The starting design is a helical minibinder of 71 residues, modeled against a ketosteroid isomerase-like protein. Its first two helices and the loop between them lie mostly across the target's strands, while a smaller patch near the start of helix 4 meets a target helix and the loop that follows it.

Target sequence: MKQNLLLSFSVLLICFSSALAQKKTTAQQEVEKMVVLFFDALTEADMPKLRQTCTDDFLLLEDGEVWNLDTLQAKLAGGRPADFKRVNSFDFFRTDVRGDVAWLAYENTAVITRGQRERTIRWLESAVLEKTKRGWRLRVLHSTVIRDKP

Starting binder sequence: MREEAEDDAVFFLEASYSKSEADVQAEELFRDYPGYRDLLSRALAAARELFDRGIYDPDERARIIRRYLRR

Predicted starting complex, target first:
Amino acid sequence: MKQNLLLSFSVLLICFSSALAQKKTTAQQEVEKMVVLFFDALTEADMPKLRQTCTDDFLLLEDGEVWNLDTLQAKLAGGRPADFKRVNSFDFFRTDVRGDVAWLAYENTAVITRGQRERTIRWLESAVLEKTKRGWRLRVLHSTVIRDKP
Amino acid sequence: MREEAEDDAVFFLEASYSKSEADVQAEELFRDYPGYRDLLSRALAAARELFDRGIYDPDERARIIRRYLRR
């Protein structure tokens, strides 16, 4: 009876250790989710949703340009063609959380489709998030397009 | 082949959010349609100019880019 109890306890410890080694913290998952939600809102041309993912003073830096939320609103004002689709996926290389600040580095891949036509574009991006009273919000996003090399 | 290159260019360049995105789309179009680099270069120039003019409406962008392609 004691021997069987010890064996069961050892197996549970091994399983818990393995699960913990593969697990991101709740904060890490939350900040990564906020990046995903930002790009979902961008794809949907949903400006209220986009603003909810960001601080009021959010800036996006892209290849020598600086965009604020008003710039993004202007870019999204025309909406999307009916059969336009853009699906983003992310490979997060680094998700660091320290107190109320987080910073991420990741590759962002978009598959853009219209009807039977499909194109892929990739970026290396970094993001800084701030924990507000309403939760985590994007404060800075910096994006650099990846070009294919021969 | 020309019609296919024109349709792809209009679709992917009008869908771009930035000049850098348009540039990357154009590089892929150049590879896919090597015989049409001049046509595609005009399409890219149009797409980039529309950002400078603050024209973001997809239907308006597509119409303007097609006009450039016919020149």
């Amino acid at each position: 009876m004691k021997q069987n109890l010890l064996l069961s306890f050892s197996v549970l410890l091994i399983c818990f250790s393995s699960a913990l080694a593969q697990k991101k913290t709740t904060a890490q998952q939350e900040v990564e989710k906020m990046v995903v939600l930002f790009f979902d809102a961008l794809t949907e041309a949903d400006m209220p949703k986009l603003r909810q993912t960001c601080t009021d003073d959010f800036l996006l830096l892209e290849d020598g340009e600086v965009w604020n939320l008003d710039t993004l609103q202007a870019k999204l004002a025309g909406g999307r063609p009916a059969d336009f689709k853009r699906v983003n996926s992310f490979d997060f290389f680094r998700t660091d959380v320290r107190g109320d600040v987080a910073w991420l580095a990741y590759e962002n891949t978009a598959v853009i489709t219209r009807g039977q036509r499909e194109r892929t574009i990739r970026w290396l991006e970094s993001a800084v998030l701030e924990k507000t009273k309403r939760g985590w919000r994007l404060r800075v996003l910096h994006s650099t397009v990846i070009r294919d090399k021969p | 082949m020309r019609e296919e290159a024109e349709d792809d260019a209009v679709f992917f360049l009008e869908a771009s959010y930035s000049k850098s995105e348009a540039d990357v789309q154009a590089e892929e179009l150049f590879r896919d349609y090597p015989g049409y680099r001049d046509l595609l270069s005009r399409a890219l120039a149009a797409a980039r100019e529309l950002f400078d003019r603050g024209i973001y409406d997809p239907d308006e962008r597509a119409r303007i880019i097609r006009r450039y392609l016919r020149r």

On binder helix 1, D8 forms salt bridges with target R117 and R119, and F11 and F12 rest on the same stretch of the target. Binder Y17 reaches from the loop toward target L42, L76 and R80. On helix 2, E21, D23 and D32 pair with target R86, R147 and R119, respectively. Binder Y56 and P58 make the smaller patch.

All structures here are computed, so every effect on binding is a prediction rather than a measurement. Each round mutates the template, meaning the best design so far, and is judged against it. Mutations always refer to the binder.

Round 1 combines Y56V, D57S and P58Q, and the predicted effect is strongly negative. In the template, Y56 lies against target A74 and K75, and P58 against target G78, R80 and P81. The variant cannot be placed reliably. Losing both rings may undo this patch, though no one mutation can be blamed.

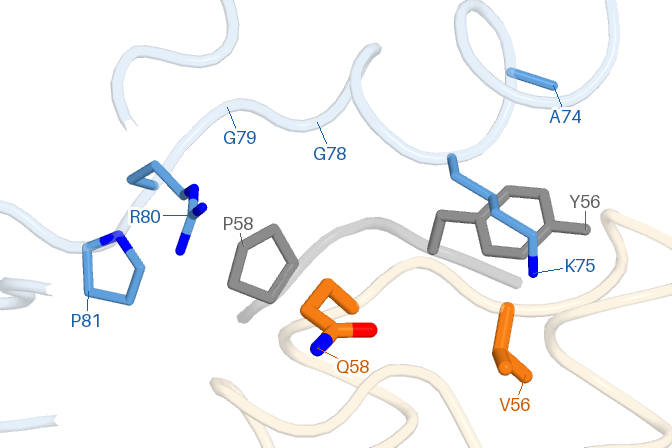
P58Q and Y56V near target A74, K75, G78 and P81, with the variant laid onto the template's pose, old side chains in gray, new ones in orange and target residues in blue. In every panel, a dashed line is a polar contact in that particular model; a bond that most other predictions lack is treated as absent in the text.

In round 2, F12E, Y17E and E21F are predicted to be severely damaging. They remove the ring that covers target I112 and R117 to R119, the tyrosine that hydrogen-bonds to target L42 and R80, and the acid paired with target R86. No dependable pose emerges, plausibly because charges now occupy sites suited to aromatic packing.

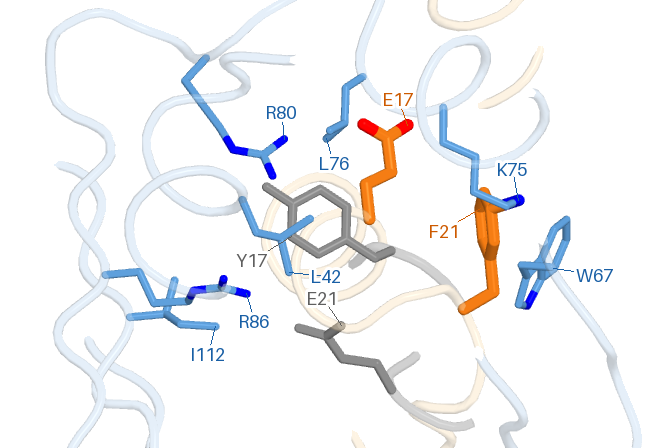
Y17E and E21F, with target L42, L76, R80, R86 and I112.

Round 3 tests D8Y, and predicted affinity is lower. The aspartate bridges to target R117 and R119, whereas tyrosine only grazes R117. Binder E14 gains a salt bridge to target R114, but F12, A15 and S18 each lose a contact. The arginine pair appears to prefer a negative charge to a ring.

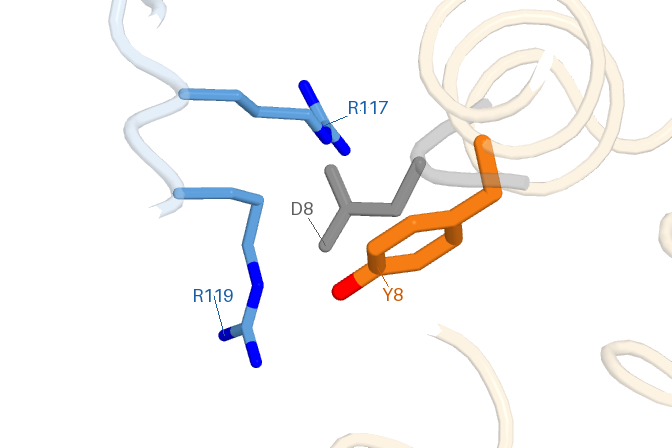
D8Y beside target R117 and R119.

Round 4 brings Y56D, D57S and P58D, with a negative predicted effect. D56 only skims target A74 and G78, and D58 keeps target G78 while losing R80 and P81. New polar contacts elsewhere do not compensate. Small acids are probably poor substitutes for the broad surfaces of tyrosine and proline.

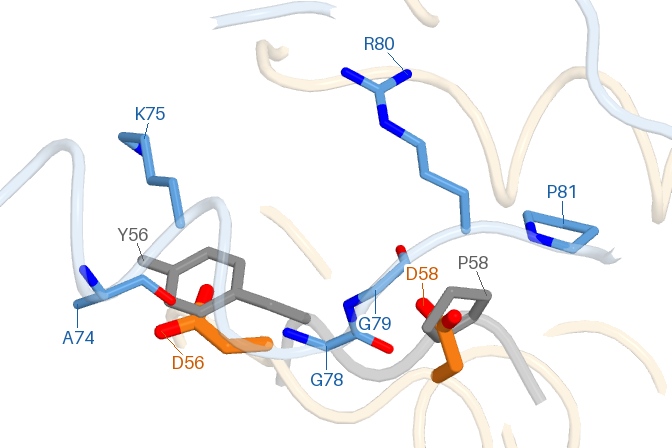
P58D and Y56D near target A74, K75, G78, R80 and P81.

D8E, in round 5, is predicted to be tolerated, with no clear gain. Glutamate still lies along target R117 and pairs with R119, although the salt bridge to R117 goes. Either acid seems to serve, and the starting design remains the template.

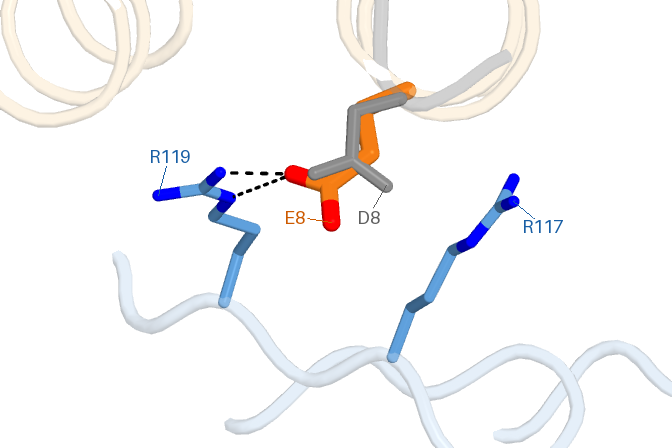
D8E beside target R117 and R119.

Round 6 introduces K19P, which is predicted to be damaging. The lysine makes only glancing contact with target E65, yet the variant has no trustworthy pose. Proline lacks an amide hydrogen and restricts the backbone, so it may disturb the beginning of helix 2.

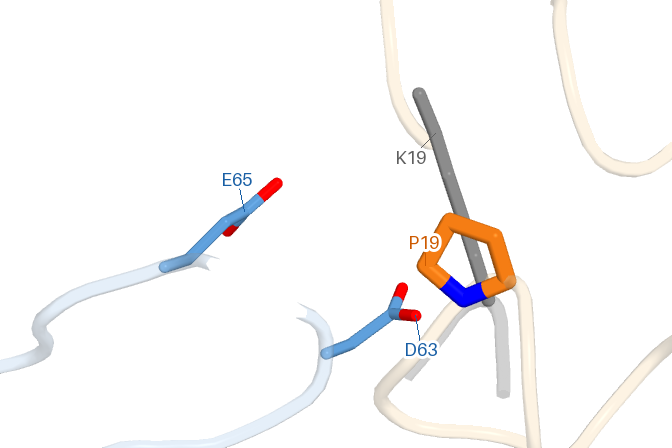
K19P near target D63 and E65.

With Y17W in round 7, predicted affinity is essentially unchanged. Tryptophan keeps the packing against target L42 and L76 and the backbone hydrogen bond to K75, but gives up the hydrogen bonds to L42 and R80. Those tyrosine bonds therefore look dispensable. The mutation is not carried forward.

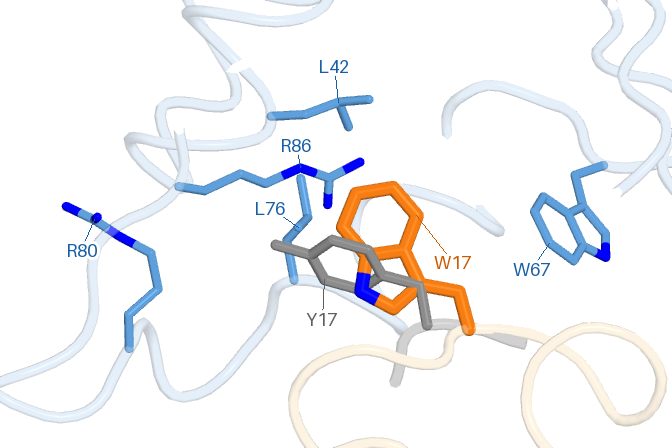
Y17W among target L42, W67, L76, R80 and R86.

Round 8 joins D8Q, E14R and E28T, and the predicted effect is negative. Q8 still rests on target R117 but forms no salt bridges, while R14 and T28 settle more closely on target P81 and R119, respectively. Removing three acids and adding a base probably suits this arginine-rich surface poorly.

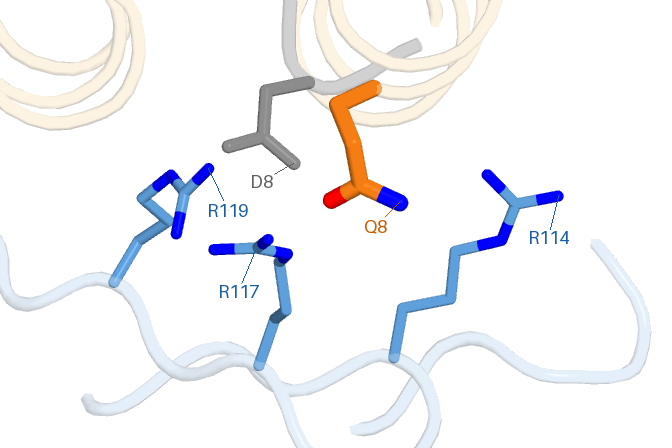
D8Q with target R114, R117 and R119.

For S18F, E21K and F51L in round 9, predicted affinity is far lower. In the template, S18 hydrogen-bonds to target E62, E21 pairs with target R86, and F51 brushes target K75. The variant's placement is too uncertain to read. Crowding at position 18 and charge reversal at 21 are both possible causes.

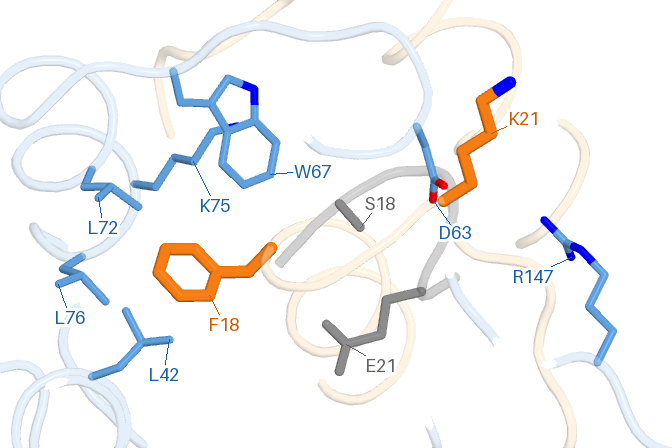
S18F and E21K, with target L42, D63, W67, L76 and R147.

Round 10 tries S18R alone, and it is predicted to be damaging. Arginine keeps the contact with target W67 and replaces serine's hydrogen bond with salt bridges to target E62 and E125 and a hydrogen bond to S143. These richer contacts do not explain the result, though burying a large charged group may cost more than they return.

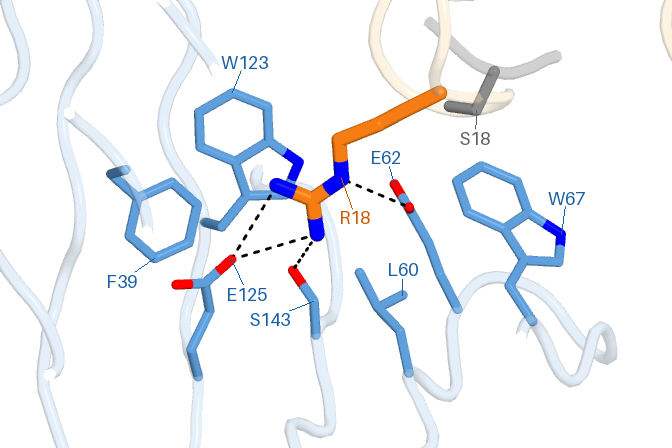
S18R among target E62, W67, W123, E125 and S143.

Round 11 tries Q25I, and it is predicted to be advantageous. Glutamine leans on target R119, whereas isoleucine meets target I121. Nearby, binder E27 gains a salt bridge to target R147 and binder E28 settles against target R119. A branched hydrocarbon likely matches the nonpolar strand residue better than an amide does. This variant becomes the template.

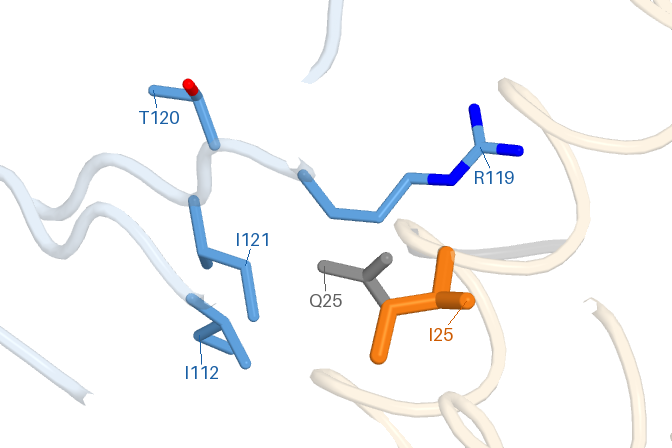
Q25I near target I112, R119, T120 and I121.

In round 12, D8E, F11W and E28D have a positive predicted effect. D8 in the current template bridges only to target R117, and E8 reaches R119 as well. W11 keeps the packing on target R114 and adds a backbone hydrogen bond to it. D28 stays against target R119 but loses its salt bridge. A better-seated helix 1 may account for the gain, but the mutations are not separated, and all three are kept.

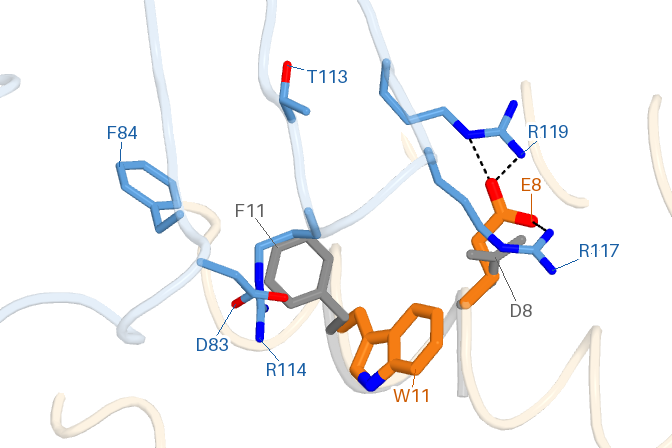
F11W and D8E with target F84, R114, R117 and R119.

Round 13 combines A15L, S16P and L40I, and predicted affinity is higher. Leucine extends alanine's contact with target F84 to P81, P16 lightly touches target K75 and R80, and position 40 has no lasting target contact before or after. The loop also rearranges: binder Y17 leaves target L42 and K75 for I112 and I121, and binder K19 gains a backbone hydrogen bond to target D63. Added nonpolar surface and a stiffer loop could both contribute. All three mutations enter the template.

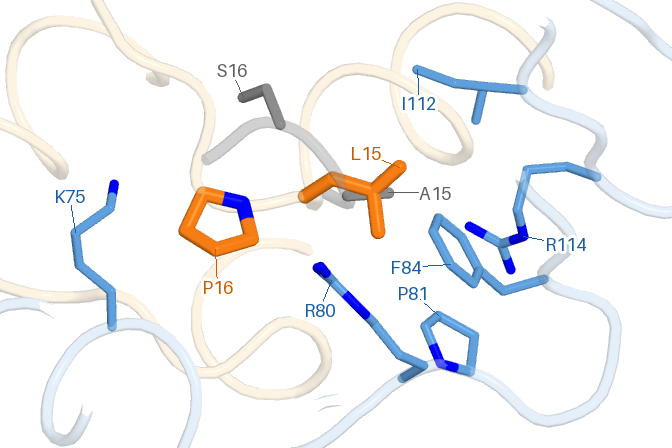
A15L and S16P near target K75, R80, P81 and F84.

E14D, in round 14, is predicted to be damaging. By now E14 forms a salt bridge with target R114, and aspartate holds no stable contact. Binder W11 shifts toward target P81 and D83, losing its backbone hydrogen bond to R114 and its packing on R117. Since the charge is the same, reach seems to be what matters.

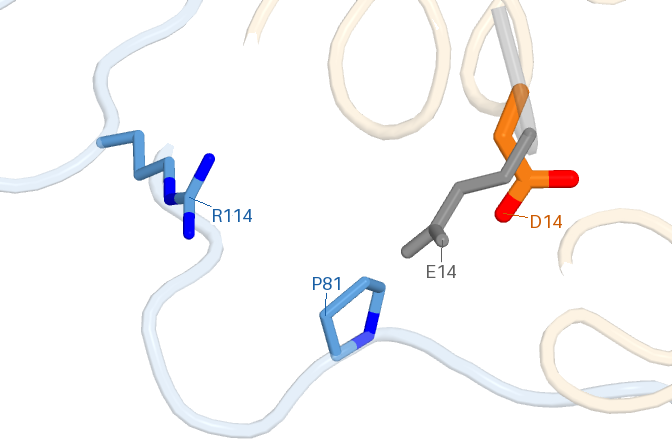
E14D with target P81 and R114.

Round 15 makes L29M, and the predicted effect is neutral. Leucine and methionine alike only graze target R119, which suggests that this position now lies at the margin of the interface. The template keeps leucine.

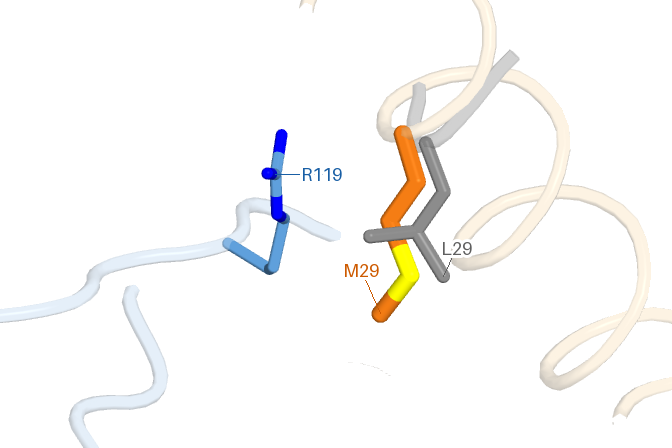
L29M beside target R119.

With Y17L in round 16, predicted affinity is higher. Tyrosine lies against target I112 and I121, while leucine just reaches I121, so the contacts do not account for the gain. A smaller side chain might fit the rearranged loop more easily. Y17L is carried forward.

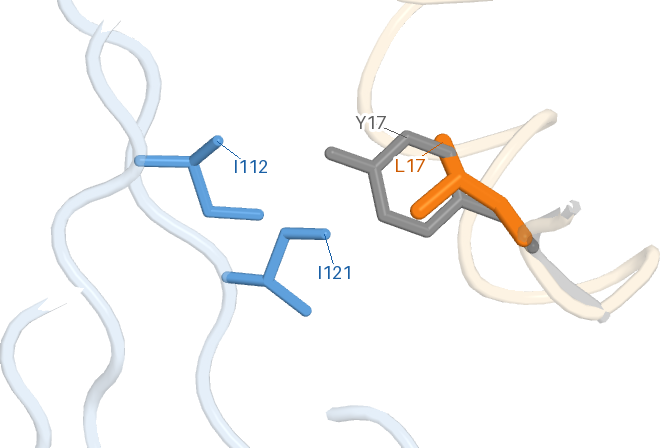
Y17L near target I112 and I121.

Round 17 tests W11Y, which is predicted to be tolerated without improving on the template. Tyrosine reproduces tryptophan's packing on target R114 and R117 and its backbone hydrogen bond to R114, while binder D28 comes near the like-charged target D148. Either ring seems able to lie along the arginines, and W11 stays.

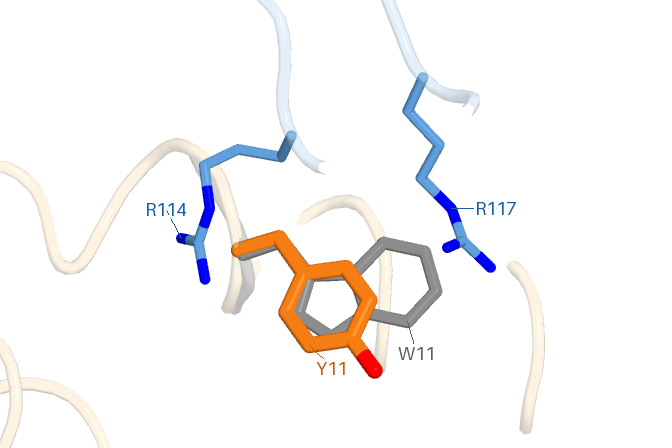
W11Y beside target R114 and R117.

For E14Y in round 18, the predicted effect is strongly negative. Tyrosine rests on target P81 instead of pairing with R114, and binder L15 loses its own contact with P81. Binder W11 again gives up its backbone hydrogen bond to target R114 and its packing on R117. The missing salt bridge echoes E14D, and displacement of L15 may explain the heavier penalty.

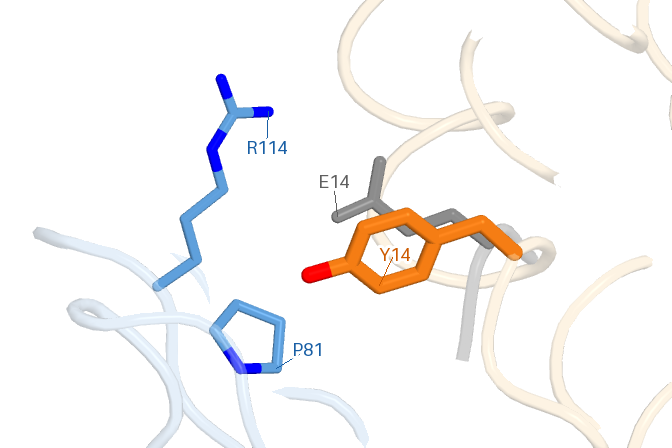
E14Y with target P81 and R114.

Round 19 combines E4D, E8D and E14I, and predicted affinity is lower. Position 4 loses a faint contact with target R117, while D8 retains the salt bridges to target R117 and R119. I14 cannot pair with target R114, and binder W11 drifts toward target P81 and D83. The resemblance to E14D points to position 14, although this round does not isolate it.

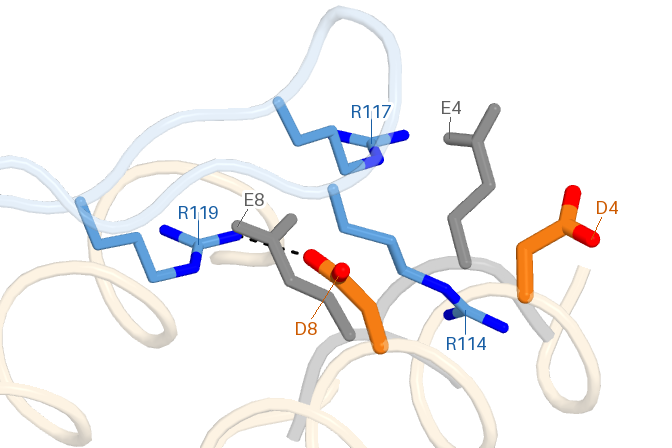
E8D and E4D near target R114, R117 and R119.

The best design overall is the template from round 16. It carries D8E, F11W, A15L, S16P, Y17L, Q25I, E28D and L40I. Its predicted affinity is far higher than that of the starting design, and its interface is modeled with confidence.

Final binder sequence: MREEAEDEAVWFLELPLSKSEADVIAEDLFRDYPGYRDLISRALAAARELFDRGIYDPDERARIIRRYLRR

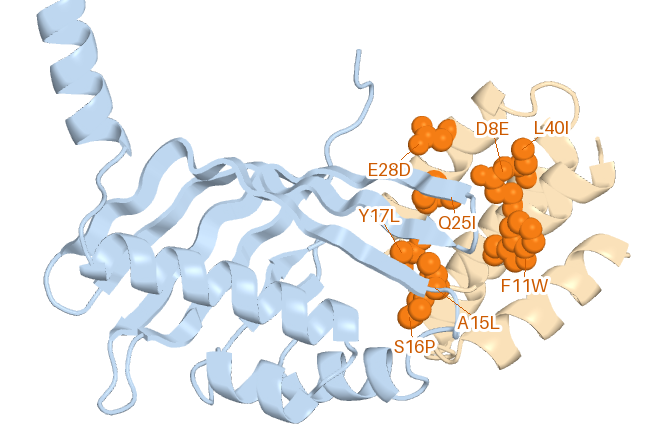
The whole final complex, with the target in pale blue, the binder in pale orange and the side chains that differ from the start as orange spheres.

Against this target, the predictions favor a binder that meets the arginines with acids and covers the nonpolar surface between them. Binder position 8 takes either glutamate or aspartate opposite target R117 and R119. Position 14 is more particular, with glutamate the only residue tried that pairs with target R114. In the final model, binder D23 and E27 also engage target R147, and binder D32 engages target R119.

For packing, the predictions favor tryptophan or tyrosine at binder position 11, next to F12, and isoleucine at 25 against target I121. Leucine at 15, covering target P81 and F84, and proline at 16 are supported as part of a group of mutations, and in that loop leucine is preferred to tyrosine at 17. Binder S18, the backbone of K19 and S20 supply hydrogen bonds to the acidic spot at target E62 and D63, while binder E21 and V24 lie over target W123 and V145. Binder Y56 and P58 are best kept against the target stretch from A74 to P81.

The predictions argue against tyrosine at binder position 8, a shorter or uncharged residue at 14, a bulky one at 18 and proline at 19. They also disfavor combinations that strip acids from the face meeting the arginines or replace packing rings with small or charged side chains. Extra contacts alone are a poor guide, since S18R adds them and lowers predicted affinity, while Y17L sheds them and raises it.